# Tuning a minibinder against a UDP N-acetylglucosamine O-acyltransferase domain protein

The target is a UDP N-acetylglucosamine O-acyltransferase C-terminal domain-containing protein from a Gammaproteobacteria bacterium.

Target sequence: MAHDCVLGDDVVMANFASLAGHVRVGSHVTMAGFSGAHQFCRIGDYGFVGIYAGITRDVPPYVLVAGQPPRPRGVNVIGLRRHGFTPPQRANIERAYRTLYRKELSRAEATEIIAEAAREQPELTPMTEFLAESGRGLLR

Starting binder: MPKVAVKVKKKGGELIVTLLDLNTGETETVTLDIDDSEFTEENLNKFVKMLAPQLASDDPEYPVEYEIVSIEED

Folding the sequences together gives this model.
Amino acid sequence: MAHDCVLGDDVVMANFASLAGHVRVGSHVTMAGFSGAHQFCRIGDYGFVGIYAGITRDVPPYVLVAGQPPRPRGVNVIGLRRHGFTPPQRANIERAYRTLYRKELSRAEATEIIAEAAREQPELTPMTEFLAESGRGLLR
Amino acid sequence: MPKVAVKVKKKGGELIVTLLDLNTGETETVTLDIDDSEFTEENLNKFVKMLAPQLASDDPEYPVEYEIVSIEED
């Protein structure tokens, strides 16, 4: 792990997973084997970075990324279930993911929709807070 | 050793992966965004290797025996 990284609670880093400098990792993030994060990247709470995935952009909370090159694939539903997210909460998170990645909306437009939903769906607040902060730009 | 049976369905730009832990009876369905070019035996195995330990183990490095028992494309 390179210098000046910040890790939340319960981060899993599998064999040969690595972080460059100034990487911020949320709580309950899994970095699978041989995965990596470029410097200044952020990985939000409950993010999952798949085997051999080397990310160079930010990964929002709850998002599963995989492939070479890495791409957002969906929501880390298994991890969410294991951490006690209810079926309605997981459905709300999946809808937010689709708003962010599948509806051809700008980041600003998607953030506004997700923030409005977060008023009644507090499980979305980590995502709205993440999206409000600057970073490396979102992994797409 | 944990065993996971897997059914895979490609529907448009989505890969729908249904996993069944044969030891516990637990099931999970995961939807992944993929391009058509990624719908290959190699990539399906990579995605399943990523997901099966999450269902059947607490350790992403823990080997989990799995079998893809069906592959469907809409």

Nothing here was measured in a lab: every structure was computed, and every effect was judged from a predicted interface.

## Around the target's R102

The first variant was E14G + F47L. The binder's E14 had formed a salt bridge with the target's R102, while F47, on the binder's helix, packed against the target's A66 and R73. The pair was predicted to weaken binding. G14 made no lasting contact and L47 only grazed A66, so the lost charge, the smaller side chain or both could be responsible. The starting design remained the parent, the best design so far.

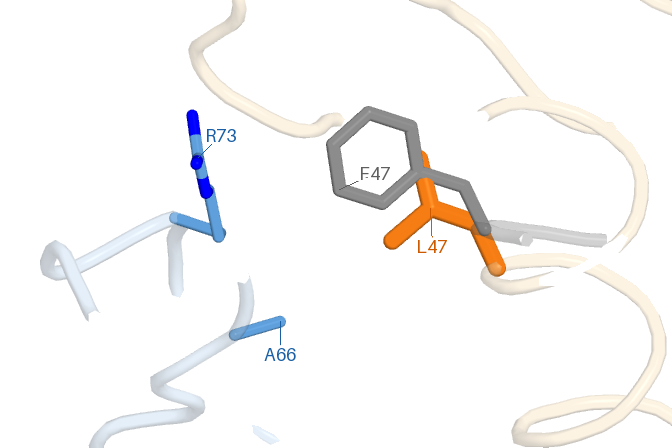
F47L beside the target's A66 and R73, with the old side chain gray, the new one orange and target residues blue. These views use one predicted model apiece and draw its polar contacts as dashes; the description keeps to bonds found in a majority of the models.

E14K + D35E altered the same bridge and another, from the binder's loop residue D35 to the target's R71. The modelled interface deteriorated sharply. Both bridges vanished and the binder shifted, moving its M50 off the target's F48, L64 and A66. Lysine is a poor partner for arginine, and the longer glutamate may not have suited the spacing.

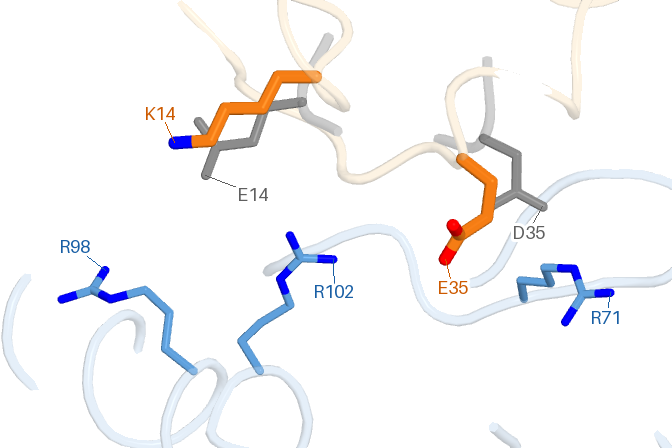
E14K + D35E with the target's R71, R98 and R102.

E14Q + D33N swapped acids for amides. Like E14, the binder's D33 had bridged to R102, and it also hydrogen-bonded to the target's Y97 and paired backbones with the target's R73. Predicted binding was much weaker. N33 kept the backbone pairing, but the links to Y97 and R102 disappeared and the binder shifted again. Similar shape apparently could not replace negative charge.

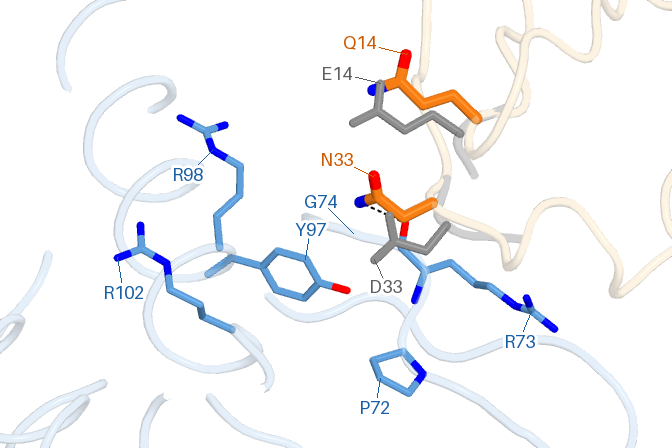
D33N + E14Q near the target's R73, Y97 and R102.

## The third strand and the helix

In V30T + I34L, the binder's V30, on its third strand, had rested on the target's V77 and I78, and I34 had brushed the target's R73. The modelled interface was essentially unchanged, and the parent stayed. T30 touched only lightly and L34 remained peripheral. New contacts elsewhere, including the binder's L32 against the target's L64, may have compensated.

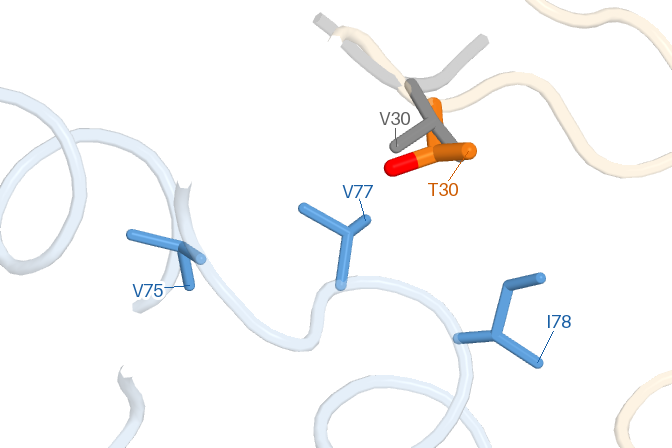
V30T beside the target's V75, V77 and I78.

V6A + P53A changed a residue on the binder's first strand and another in its helix, neither in steady contact with the target. This was predicted to stabilize the complex, and the variant became the parent. The alanines made no steady contact either, but the binder's Q54 gained a hydrogen bond to the target's N76, and its P60 settled on the target's A32 and F48. Removing a proline may have relaxed the helix, though V6A could also have contributed.

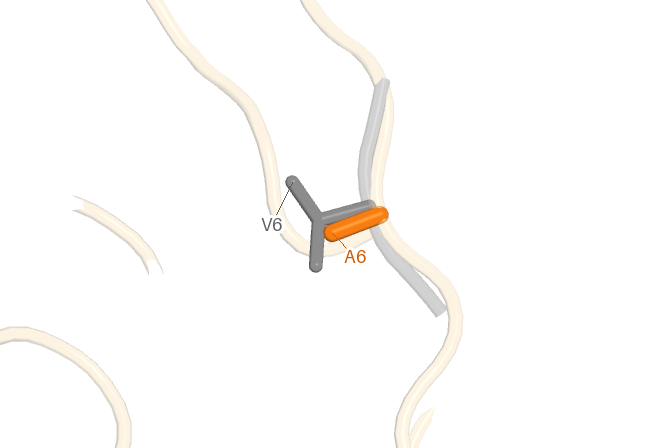
V6A, with no target residue close enough to draw.

Next came E26L + L32M on the third strand, where E26 had bridged to the target's R81 and R82 and L32 had packed on the target's R73. Predicted binding held level, so neither change was kept. L26 lost the bridges, while M32 reached the target's L64 as well and the backbone of the binder's T27 bonded to R81. Gains and losses may have cancelled.

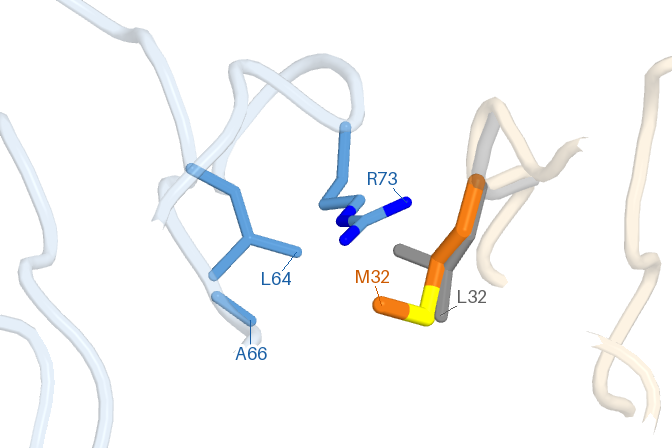
L32M among the target's L64, A66 and R73.

E14D + L51M shortened the acid facing R102 and replaced a helix leucine that skimmed the target's L64 and I78. The modelled interface deteriorated. D14 lost the bridge, and M51 only grazed I78. Aspartate probably lacked the reach from this position, although the methionine may share the blame.

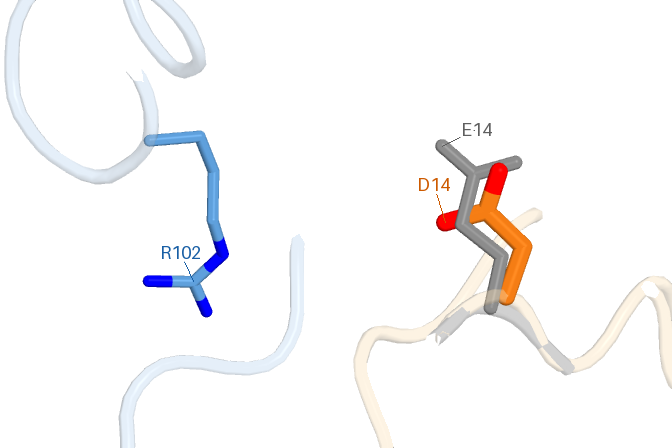
E14D and the target's R102.

D33I + Q54Y involved two well-connected binder residues: D33, with its links to R73, Y97 and R102, and Q54, which packed on the target's F48 and I78 and bonded to its N76 and R82. The changes were predicted to destabilize the complex. Y54 kept those contacts and added the target's G79. I33 kept the backbone pairing but lost the Y97 bond and the R102 bridge, and E14's bridge went too, making the loss of polar contacts the likelier cause.

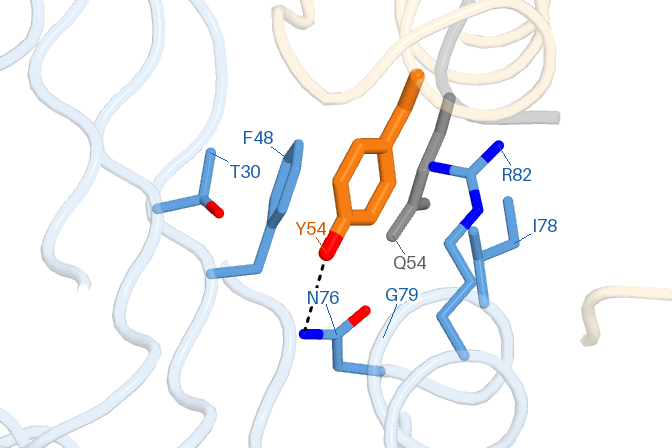
Q54Y with the target's F48, N76, I78, G79 and R82.

V30F + L32F put aromatic rings where the binder's V30 had met the target's V77 and I78, and where L32 had met R73. Binding was predicted to weaken greatly. The old contacts survived and F32 even added L64, so contacts alone do not explain the result. The rings may have been too bulky for the space between the proteins.

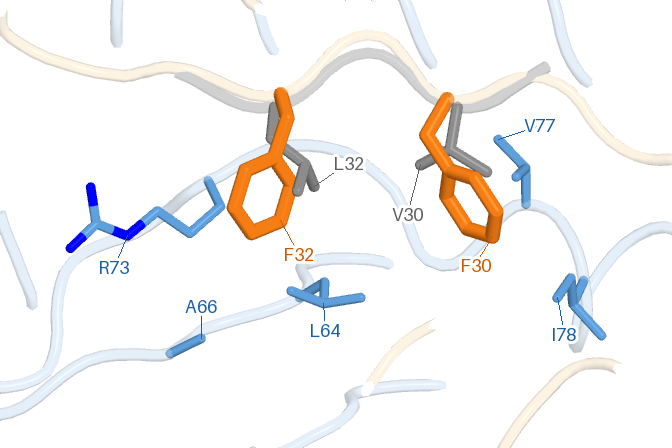
V30F + L32F against the target's L64, R73, V77 and I78.

E14M + L51S again replaced the binder's R102 partner and the leucine lying lightly against L64 and I78. A large deterioration of the modelled interface followed. M14 found no steady partner, S51 hardly touched I78, and the binder's F47 came off the target's A66. Besides the missing bridge, a small polar serine may have undermined the helix's hydrophobic packing.

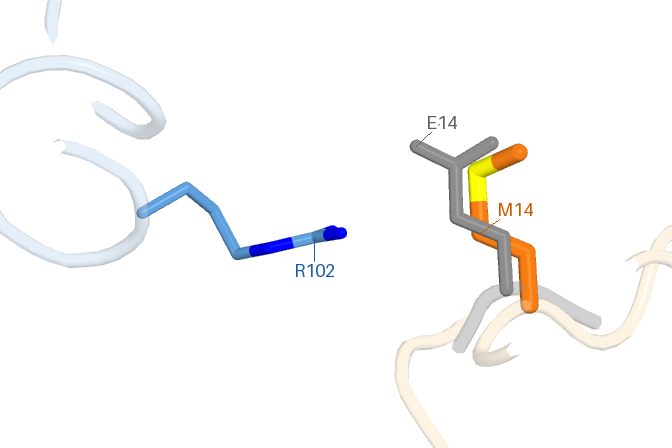
E14M and the target's R102.

## The faces around the target's R81 and F48

In E28R + F47Q, the binder's E28 had bridged to the target's R81 and packed on its V77 and I78, while F47 had covered A66. The complex was predicted to be far less stable. R28 put a positive charge beside R81, the neighboring E26 lost its own bridge to that arginine, and Q47 scarcely reached A66. Repulsion and poorer packing are both plausible causes.

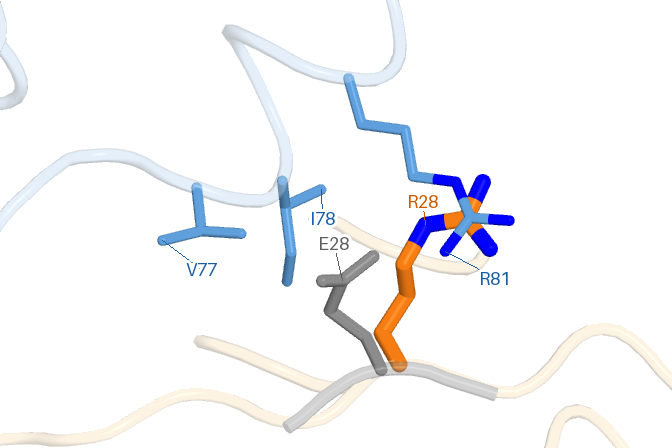
E28R facing the target's V77, I78 and R81.

Q54E + E61Y changed the helix glutamine bonded to the target's N76, along with a loop glutamate that touched the target's A14 and bonded to the backbone of its G33. Predicted binding weakened. E54 kept its packing but lost the N76 bond, perhaps because glutamate lacks glutamine's hydrogen-bond donor. Y61 lay against the target's A14 and N15 without the G33 bond.

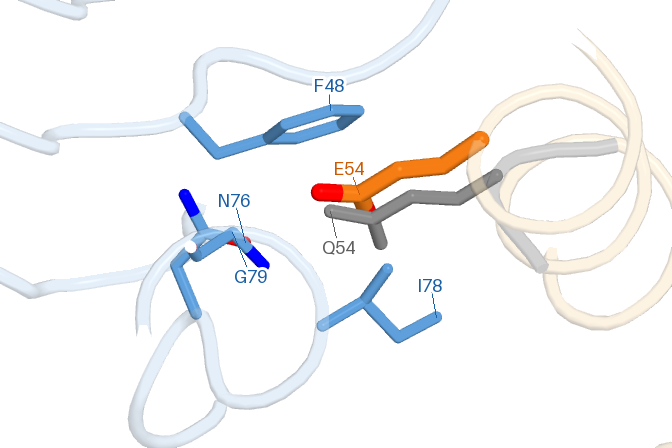
Q54E among the target's F48, N76, I78 and G79.

E14G + M50Y removed the side chain bridging to R102 and replaced a helix methionine that spanned the target's F48, L64 and A66. The modelled interface suffered badly. G14 again had no partner, and Y50 packed only on the target's I51. A rigid ring may fit this hydrophobic patch less well than a flexible chain, though the lost bridge clouds the comparison.

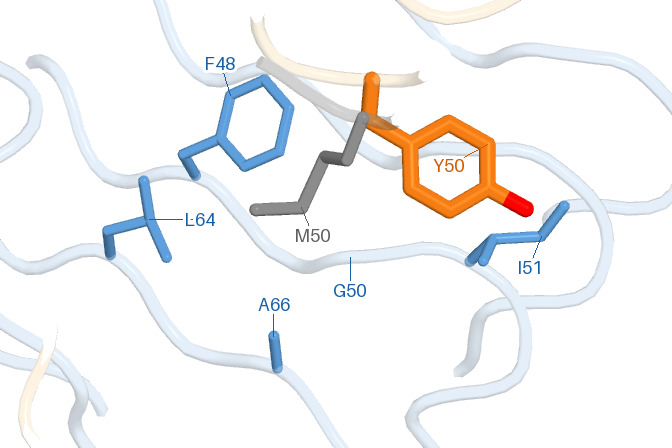
M50Y with the target's F48, G50, I51, L64 and A66.

G13D + F47W changed a loop glycine with no steady target contact and the phenylalanine resting on A66. The pair was predicted to strengthen binding and was carried forward as the new parent. D13 formed a salt bridge with the target's R102, and W47 reached both A66 and R73. The binder's M50 moved from L64 and A66 toward the target's G50 and I51. The added acid and the broader ring could each have helped.

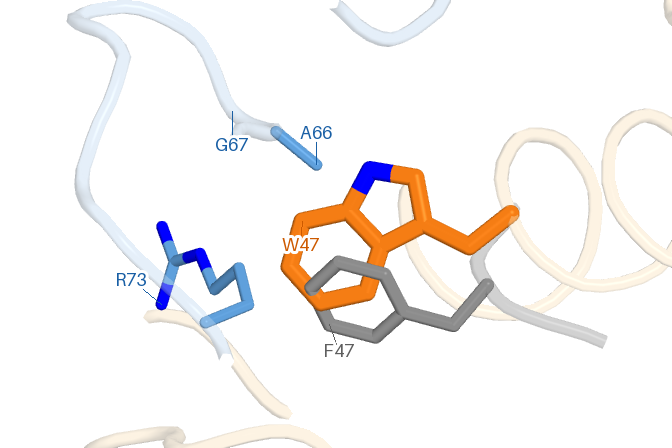
F47W beside the target's A66, G67 and R73.

## The loops and the strands beside them

In T31Y + P60Y, the binder's T31 had skirted the target's R73 and G74, and its P60 had sat on the target's T30, A32 and F48. The predicted stability of the complex hardly moved, and the parent was retained. Y31 stayed marginal. Y60 packed on the target's V12, A14 and T30 while the binder's E61 lost its contacts, which looks like an even trade.

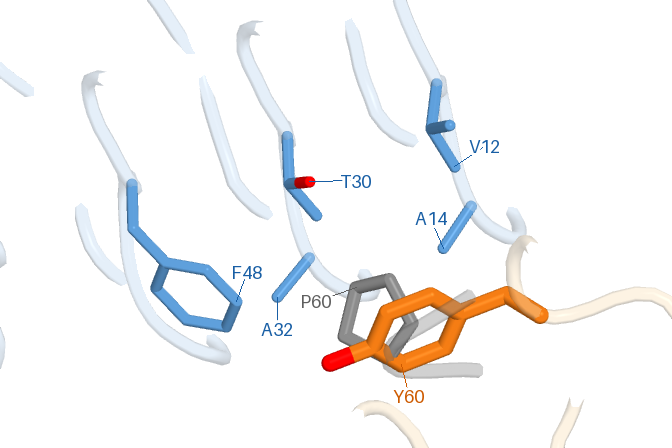
P60Y, with the old binder overlaid on the new pose, near the target's V12, A14, T30, A32 and F48.

L19K + I34V concerned binder residues in only faint contact, L19 on the second strand with I78 and I34 with R73. The modelled interface deteriorated severely. Both contacts stayed faint and the binder's E28 slipped off the target's V77, which hardly explains so large an effect. L19 may belong to the binder's hydrophobic core, where a lysine would be costly.

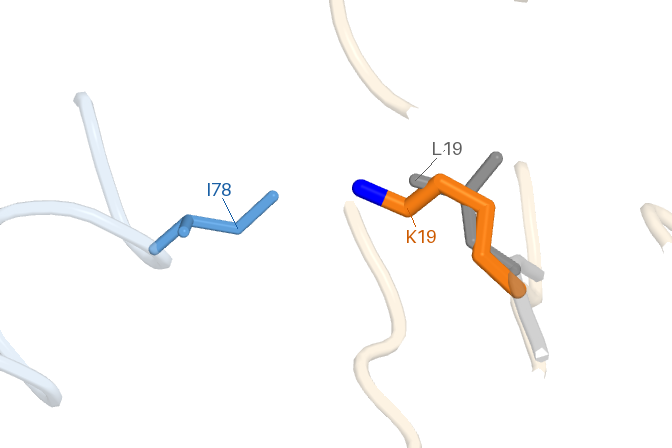
L19K near the target's I78.

E14L + A56I replaced E14, still bridged to R102, and a helix alanine at the fringe of the target's R82. There was no appreciable change in predicted binding, and the variant was set aside. L14 and I56 only brushed their respective arginines. Every earlier variant that replaced E14 had fared worse, but this parent carried D13, which probably made E14's charge dispensable.

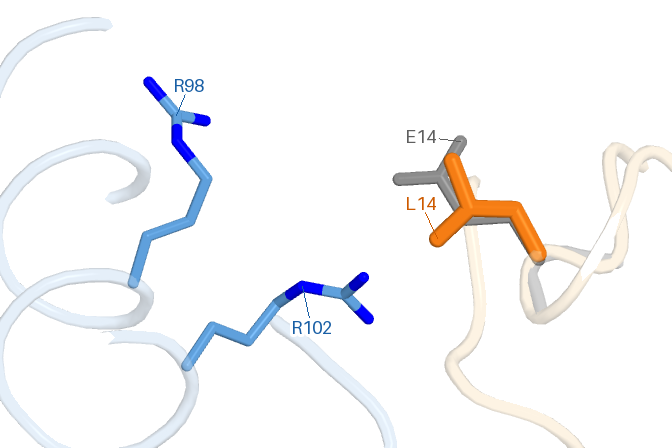
E14L with the target's R98 and R102.

T29F + L32Q returned to the third strand, where T29 had grazed the target's V77 and L32 now packed on both L64 and R73. This was predicted to destabilize the complex considerably. F29 remained peripheral, and Q32 kept R73 but lost L64. A polar amide probably suits that site less well than leucine or methionine, although an effect of F29 cannot be excluded.

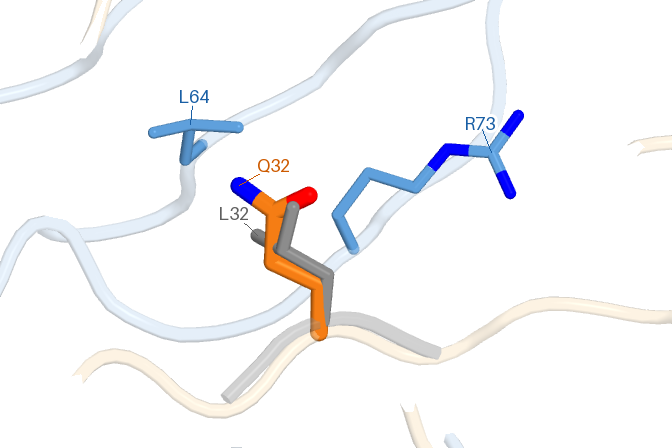
L32Q beside the target's L64 and R73.

E38D + D58G altered two acids in the binder's loops: E38 had bridged to the target's R71 and R73, and D58 to its R82. The modelled interface improved, and both changes were kept. D38 retained only the R73 bridge and G58 gave up its bridge, while the binder's K46 and L51 gained packing on the target's I51 and I78, respectively. The contacts do not clearly explain the gain, but a more flexible loop may have let the helix settle.

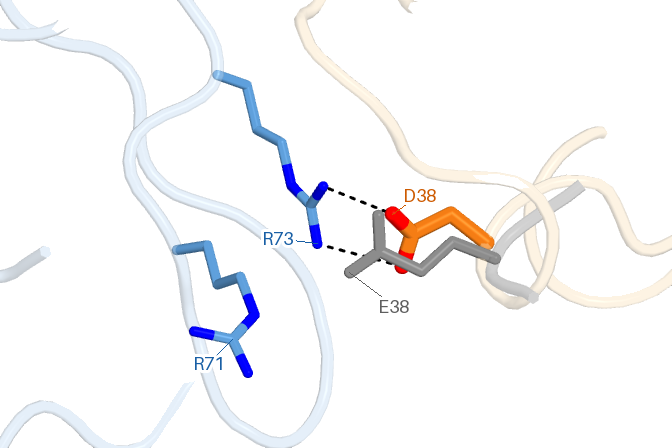
E38D with the target's R71 and R73.

## The whole interface

That variant was the best overall, carrying V6A + G13D + E38D + F47W + P53A + D58G. Its interface was confidently modelled, and it was predicted to bind far better than the starting design.

Final binder: MPKVAAKVKKKGDELIVTLLDLNTGETETVTLDIDDSDFTEENLNKWVKMLAAQLASGDPEYPVEYEIVSIEED

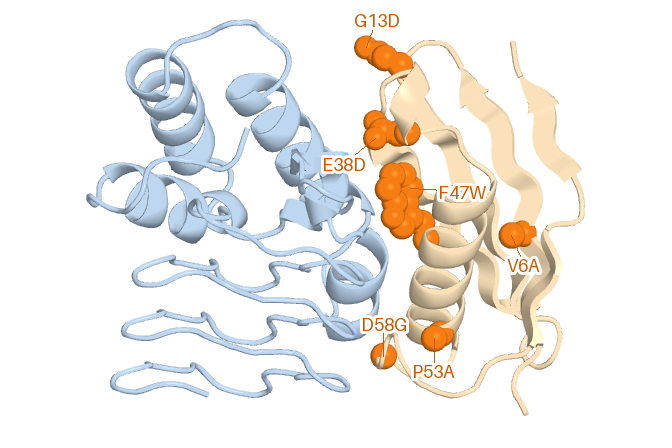
The final complex, with the target pale blue, the binder pale orange and the side chains that differ from the start as orange spheres.

## What this target wants

Because changes came in pairs, these preferences are inferences. The predictions favor acids facing the target's arginines: binder D33 and either D13 or E14 at R102, E28 at R81, and D38 at R73. D33 also bonds to the target's Y97 and pairs backbones with R73. Not every bridge is needed, as designs without E26 or D58 showed.

For packing, the predictions favor a compact residue at binder position 30 against the target's V77 and I78, and leucine or methionine at 32 near its L64. On the binder's helix, they favor an aromatic at 47 over the target's A66, methionine at 50 by its F48, leucine at 51 by its I78, and a hydrogen-bond donor at 54 for its N76. Alanines at 6 and 53 and glycine at 58 accompanied gains despite little direct contact.

The predictions disfavor positive charges beside the target's arginines, an uncharged residue at binder position 33, rings at both 30 and 32 or at 50, and polar replacements for the binder's L19, L32, F47 and L51.